Designing a minibinder against a bacterial TIGR04076 family protein

The starting design is a 75-residue minibinder that grips a bacterial TIGR04076 family protein with strands, loops and helices.

Target sequence: MMKLIVKVIKIKGTCPVYKEGDKIVLDEGYIMNLKETDAVCMHSLASLMPYYNALSRGVNPESLGLTKKGKKAYLQCLDPCEYTGGGTVIFEIIKED

Starting design: MSAGRRRIVFDDEDGERVYEIEAAGINPELAEEFVRALRSGRVDLLEFWQLGSRLAASAGDSAVAIKVLRKPKRR

Predicted structure:
Amino acid sequence: MMKLIVKVIKIKGTCPVYKEGDKIVLDEGYIMNLKETDAVCMHSLASLMPYYNALSRGVNPESLGLTKKGKKAYLQCLDPCEYTGGGTVIFEIIKED
Amino acid sequence: MSAGRRRIVFDDEDGERVYEIEAAGINPELAEEFVRALRSGRVDLLEFWQLGSRLAASAGDSAVAIKVLRKPKRR
Repeated sequence: MMKLIVKVIKIKGTCPVYKEGDKIVLDEGYIMNLKETDAVCMHSLASLMPYYNALSRGVNPESLGLTKKGKKAYLQCLDPCEYTGGGTVIFEIIKED
Repeated sequence: MSAGRRRIVFDDEDGERVYEIEAAGINPELAEEFVRALRSGRVDLLEFWQLGSRLAASAGDSAVAIKVLRKPKRR
């Protein structure tokens, strides 16, 4: 079964929800698999909404502007922590078949 | 950190996981709908997004979180 694995690889500032290494698992690219997911911040999902269908269908992350090179995609949450005092989270996304 | 943060903790339907919803406030009818959708441990991403966003909006809060709290196995 295909999955998208959204992994928190970096946190700048302070995030009350995520820890580095946390993952969000999307079965078949569109089903939230809570049993395998560590945590979800609802606002951070907004960054994923434009891309999850394309990524799940195998569109190259380079062509989506989500990486300079390779098959892993990179996104960030919506919190610009230098202005808000909160935390900016970097996600690395892989497709597992 | 806000003193107004509220938490709902519930088991998934097979009892293997514990989920926590955390928000600045909890509208009980919206929270029940969200919990009901999450109990199987699998939910359509857009439904998850819609239900979570409605709960957040009802509280005037933008920071709704779900955490998965695994039950320790008994020995």

The binder's third strand and the residues flanking it make backbone hydrogen bonds with target Y30, M32 and L34, while its fourth strand does so with target D38, V40 and M42. Between these strands, the second helix presses binder L45, F48 and W49 against a largely hydrophobic surface. Salt bridges link binder D14 to target K35 and binder R42 to target D27.

All structures here are predicted, and each mutation's effect is inferred from a computed score for the interface rather than measured. Every trial is compared with the reference, the best design so far. Mutations always name binder residues.

1. What do Y19F, in the second strand, and L46F, in the second helix, do together? Computed binding goes down sharply. F19 rests on target L34 as the tyrosine did, while F46 loses the leucine's faint touch on target M49 and Y52. Nearby, binder G41 loses its hydrogen bond to target L34 and binder R42 its salt bridge, suggesting that this edge has shifted.

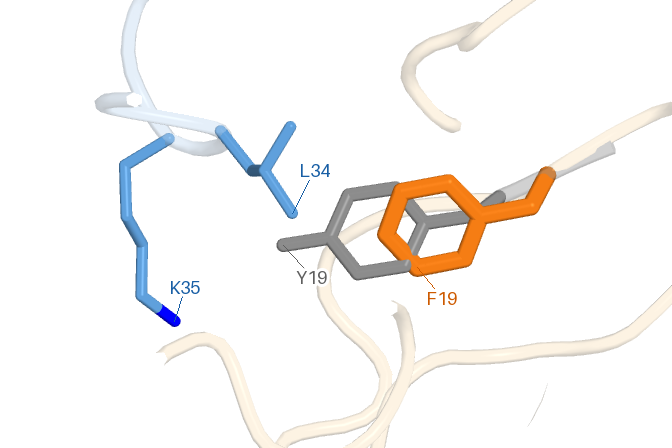
Y19F beside target L34 and K35, with the old side chain gray, the new one orange and target residues blue. Each close-up shows one of several predicted models, with close polar atoms joined by dashes; the text follows the consensus of the predictions, so the two can differ.

2. How does L46F fare with its helix neighbor L45M? The pair is far inferior by the score. M45 keeps the backbone bond to target Y30 but trades target M49 for L48, and F46 only grazes target Y52. The same bonds from binder G41 and R42 disappear again, which casts suspicion on the shared phenylalanine without isolating it.

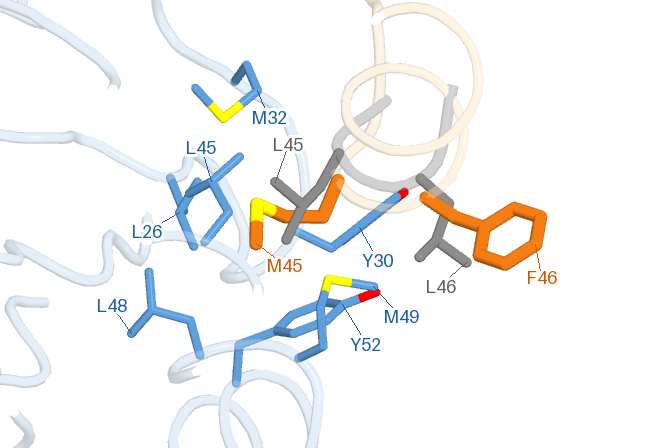
L45M and L46F among target L26, Y30, M49 and Y52.

3. What follows from E16D, in a loop, and I66V, in the fourth strand? Computed binding goes up, and both mutations enter the reference. Where the glutamate had no steady partner, D16 forms a salt bridge with target K35. V66 gives up packing on target M42 but keeps its backbone bond to target V40. The new charge pair is a plausible cause, though the smaller valine may also help the strand settle.

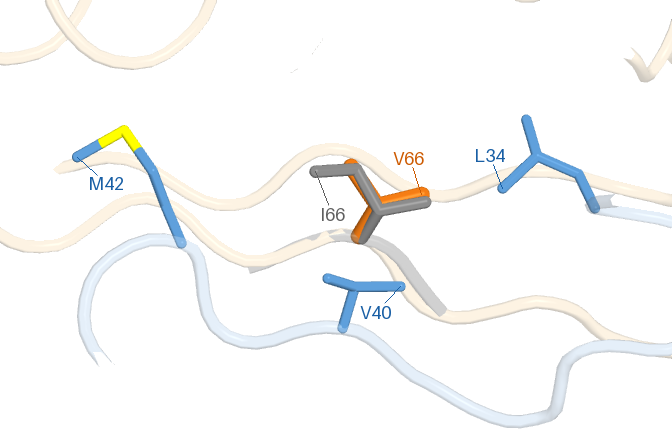
I66V near target L34, V40 and M42.

4. What about W49Y, in the second helix, with V66M? This variant is inferior by the score, so the reference stays. Y49 keeps the tryptophan's contacts with target M42, A46 and M49 and adds target L45, while M66 reaches target L34. Binder D16, however, loses its salt bridge and binder V68 leaves target L34. The added packing apparently fails to make up for what is displaced.

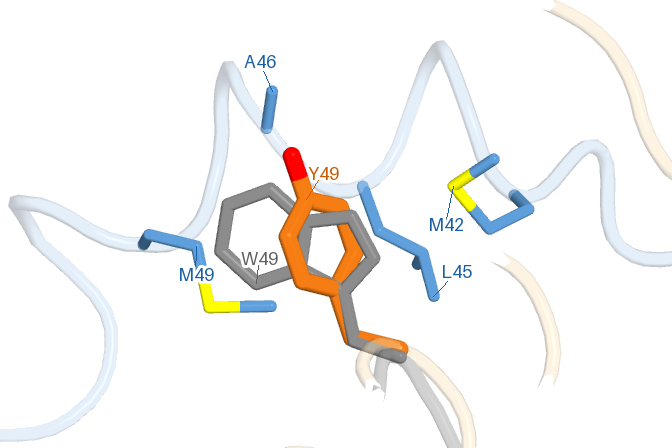
W49Y against target M42, L45, A46 and M49.

5. Suppose the fourth strand takes K67Y and V68L? Computed binding falls a long way. Y67 still lies on target V17 but lacks the lysine's hydrogen bond to the backbone of target P16. L68 leaves target T37 and D38, and its backbone bond moves from D38 to V40, implying that the strand has slipped out of register.

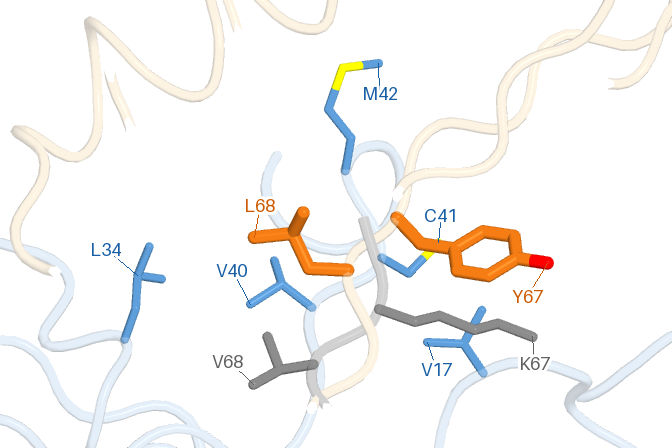
K67Y and V68L near target V17, L34 and V40, with the old binder laid onto the new pose.

6. What happens with D16V in the loop and L45Q in the helix? The result is much inferior by the score, and no reliable placement of the binder emerges. Valine cannot replace the aspartate's salt bridge to target K35. Glutamine brings a polar amide where leucine nestled among target L26, Y30, L45, M49 and Y52. Either change could be costly.

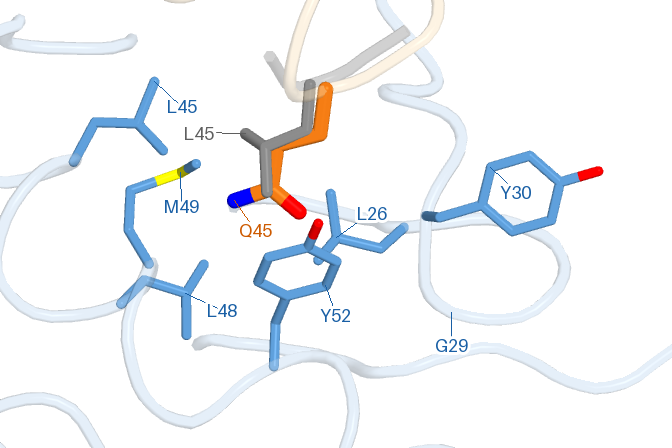
L45Q with target L26, Y30, L45, M49 and Y52.

7. And two arginines, A63R in a loop and K67R in the fourth strand? This design is superior by the score and becomes the reference. The alanine had no consistent contact, whereas R63 hydrogen-bonds to target H43 and pairs with target D79. R67 keeps the lysine's bond to the backbone of target P16 but stops packing on V17. The long, charged reach of R63 is the likelier source of the gain, although it is not tested alone.

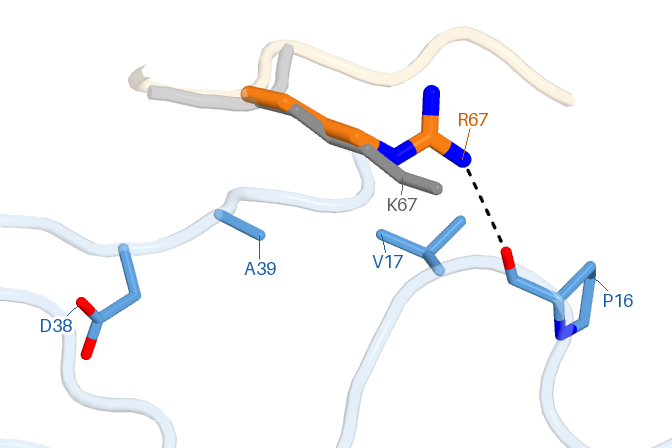
K67R beside target P16, V17, D38 and A39.

8. Where do R17L, in a loop, and V43I, in the third strand, lead? Computed binding goes down. I43 holds target M32 just as valine did. L17 packs on target L34 and K35 but loses the arginine's hydrogen bond to the K35 backbone. The salt bridges from binder D12, D14 and D16 to that lysine all vanish, so R17 may help position the acidic loop.

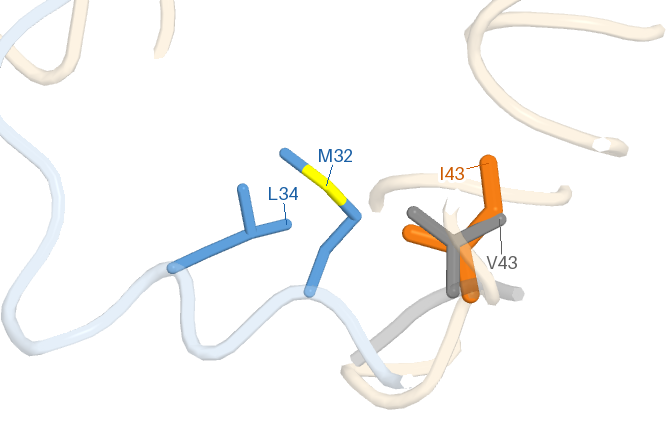
V43I next to target M32 and L34.

9. How do G41A and R42F, at the entrance to the third strand, compare? They are far inferior by the score, leaving the binder's position too uncertain to read contacts. In the reference, G41 bonds to the backbone of target L34, and R42 lies on target I31 and pairs with D27. Phenylalanine cannot supply that charge, and alanine may restrict a turn that suits glycine.

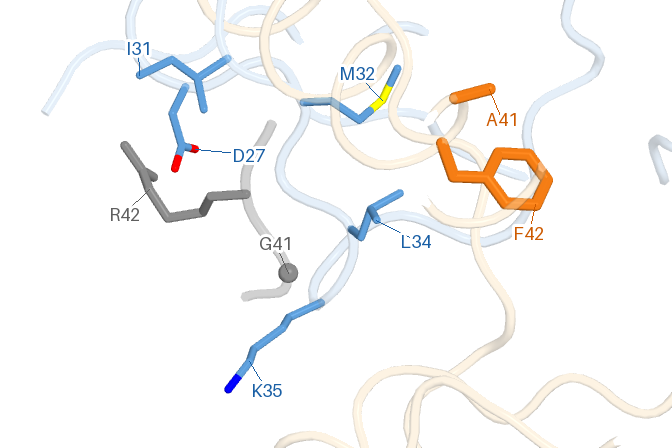
G41A and R42F near target D27, I31 and L34, with the variant laid onto the earlier design's pose.

10. What comes of S40R, in a loop, with R67M? Computed binding drops steeply. The serine brushed target K35, and R40 finds no lasting partner. M67 skims target P16, V17, D38 and A39, but its side chain cannot donate the arginine's hydrogen bond. That loss may matter, as may placing another positive charge near target K35.

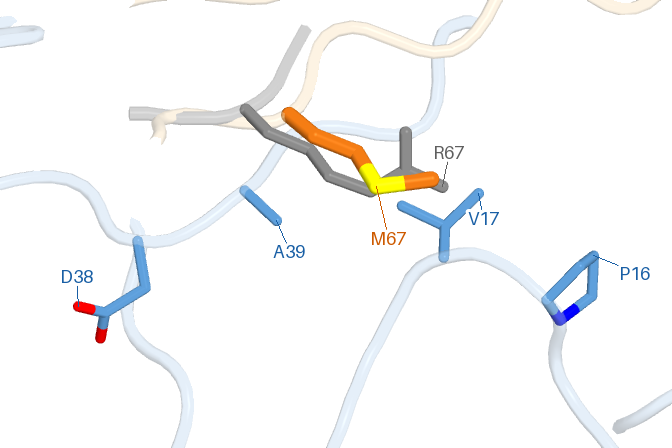
R67M alongside target P16, V17, D38 and A39.

11. What if G41N accompanies A56W, in the second helix? By the score the pair is greatly inferior, with no dependable binding pose. A56 had no steady contact with the target, so any harm from tryptophan could be indirect. Replacing the glycine that bonds to target L34 is again suspect, but contacts cannot settle the matter.

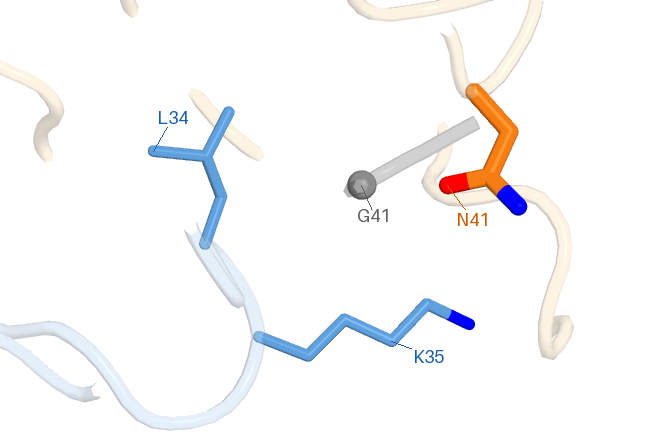
G41N near target L34 and K35, with the variant laid onto the earlier design's pose.

12. How does V68L behave alongside the loop mutation D12P? Computed binding goes down by a wide margin. This time L68 keeps its backbone bond to target D38 and packs on that residue. P12 loses the aspartate's salt bridge to target K35, and binder D16 loses its own. Proline may reshape the loop, and new bonds from binder Y19 to the backbone of target L34 and T37 apparently do not compensate.

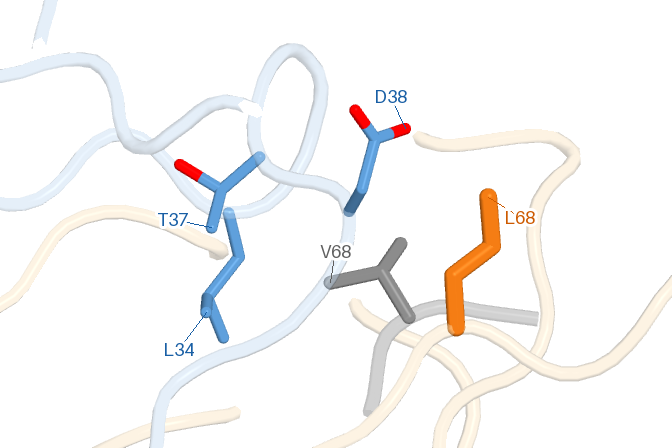
V68L with target L34, T37 and D38.

13. What is the effect of D44V and V66W, in the third and fourth strands? The variant is markedly inferior by the score. Position 44 scarcely meets target Y30 before or after. W66 keeps its backbone bond and adds packing on target L34, T37 and V40, yet binder D16 loses target K35, W49 loses target M42, and R67 switches from target P16 to V17. As with methionine, bulk here seems to disturb other contacts.

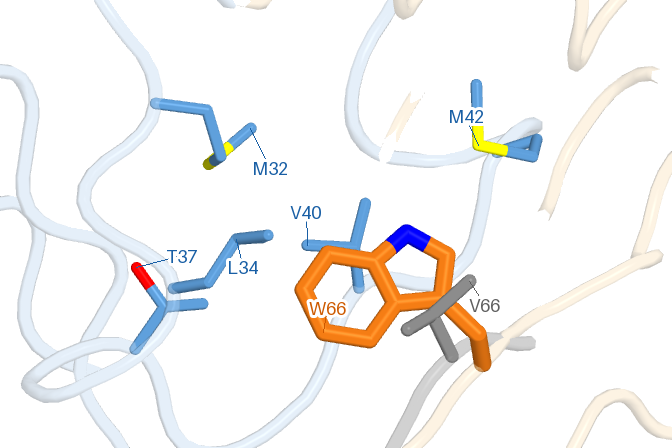
V66W among target L34, T37, V40 and M42.

14. What about R17K with F48L, in the second helix? Computed binding declines. K17 retains the charge and the packing on target K35, but not the hydrogen bond to its backbone. L48 stays on target M32 and L45 while exchanging V40 for M42, which binder W49 no longer touches. Arginine's geometry, the aromatic ring's breadth, or both may be needed.

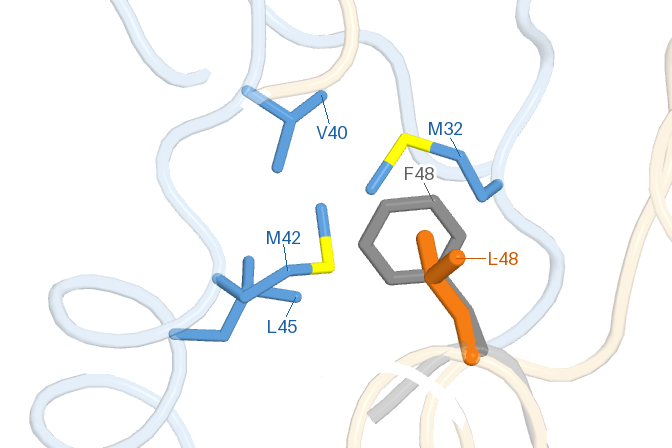
F48L against target M32, V40, M42 and L45.

15. How do R17W and W49M turn out? They are inferior to the reference by the score. W17 lies on target K35 without the backbone hydrogen bond, and binder D16 loses its salt bridge. M49 keeps target M42 and gains target L45 but leaves target A46 and M49, while binder L45 also sheds packing. A flexible chain probably covers this surface less well than tryptophan's flat rings.

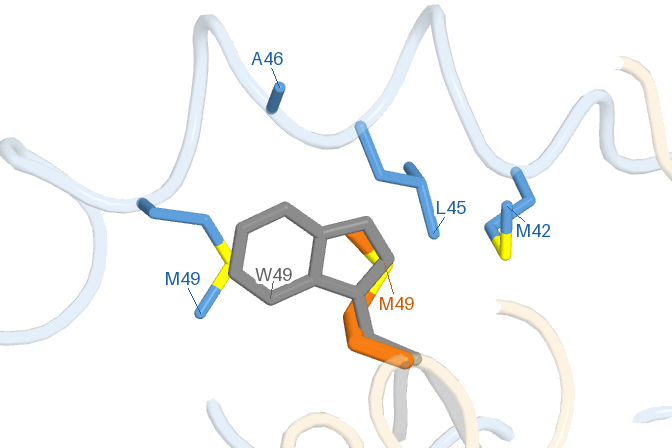
W49M beside target M42, L45, A46 and M49.

16. What do G41Q and V43F do around the third strand? Computed binding goes down heavily. F43 keeps its hold on target M32 and extends to L34. Q41, though, loses the backbone bond to target L34 and merely brushes K35, and binder R42 lets go of target D27. The added bulk plausibly pries this edge away.

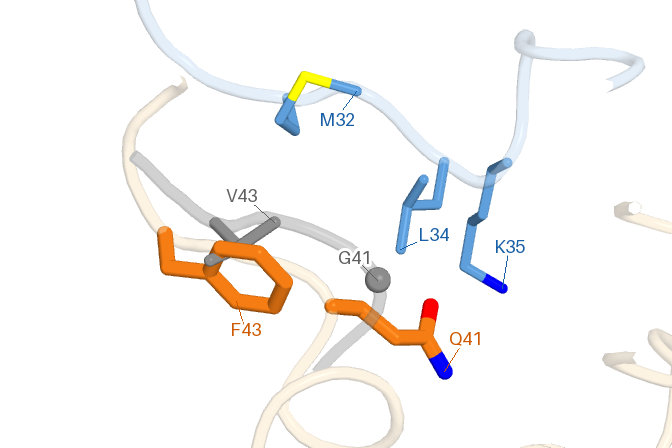
G41Q and V43F near target M32, L34 and K35.

The best design overall comes from trial 7 and carries E16D, A63R, I66V and K67R. It is superior to the start by the score, and its interface is predicted with confidence.

Final design: MSAGRRRIVFDDEDGDRVYEIEAAGINPELAEEFVRALRSGRVDLLEFWQLGSRLAASAGDSRVAVRVLRKPKRR

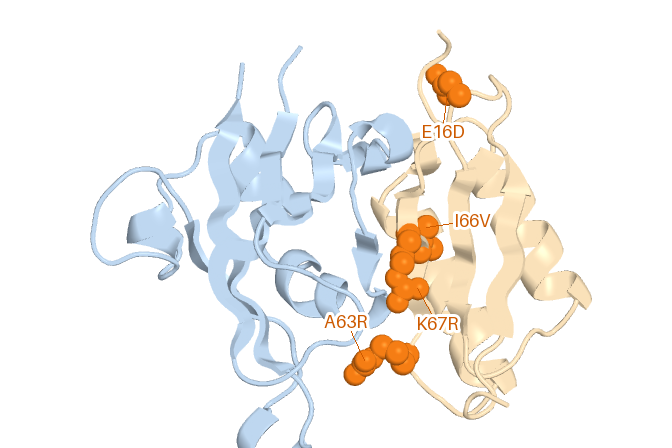
The whole final complex, with the target pale blue, the binder pale orange and side chains that differ from the start as orange spheres.

What, then, does this target want? Since mutations come in pairs, preferences at single positions remain inferences. The predictions favor two rows of backbone hydrogen bonds, from binder G41, V43 and L45 to target L34, M32 and Y30, and from binder V64, V66 and V68 to target M42, V40 and D38. These go best with glycine at 41 and compact valines along the strands. Between them, the predictions favor leucine at 45 and the aromatic F48 and W49 against the target's methionine-rich surface.

Around that core, they favor well-placed charges: binder aspartates at 12, 14 and 16 surrounding target K35, and arginines at 17 for the K35 backbone, 42 for target D27, 63 for target H43 and D79, and 67 for the backbone of target P16. They disfavor replacing G41, putting a polar residue at 45 or phenylalanine at 46, enlarging 43, 66 or 68, and trading these polar links for extra hydrophobic contact.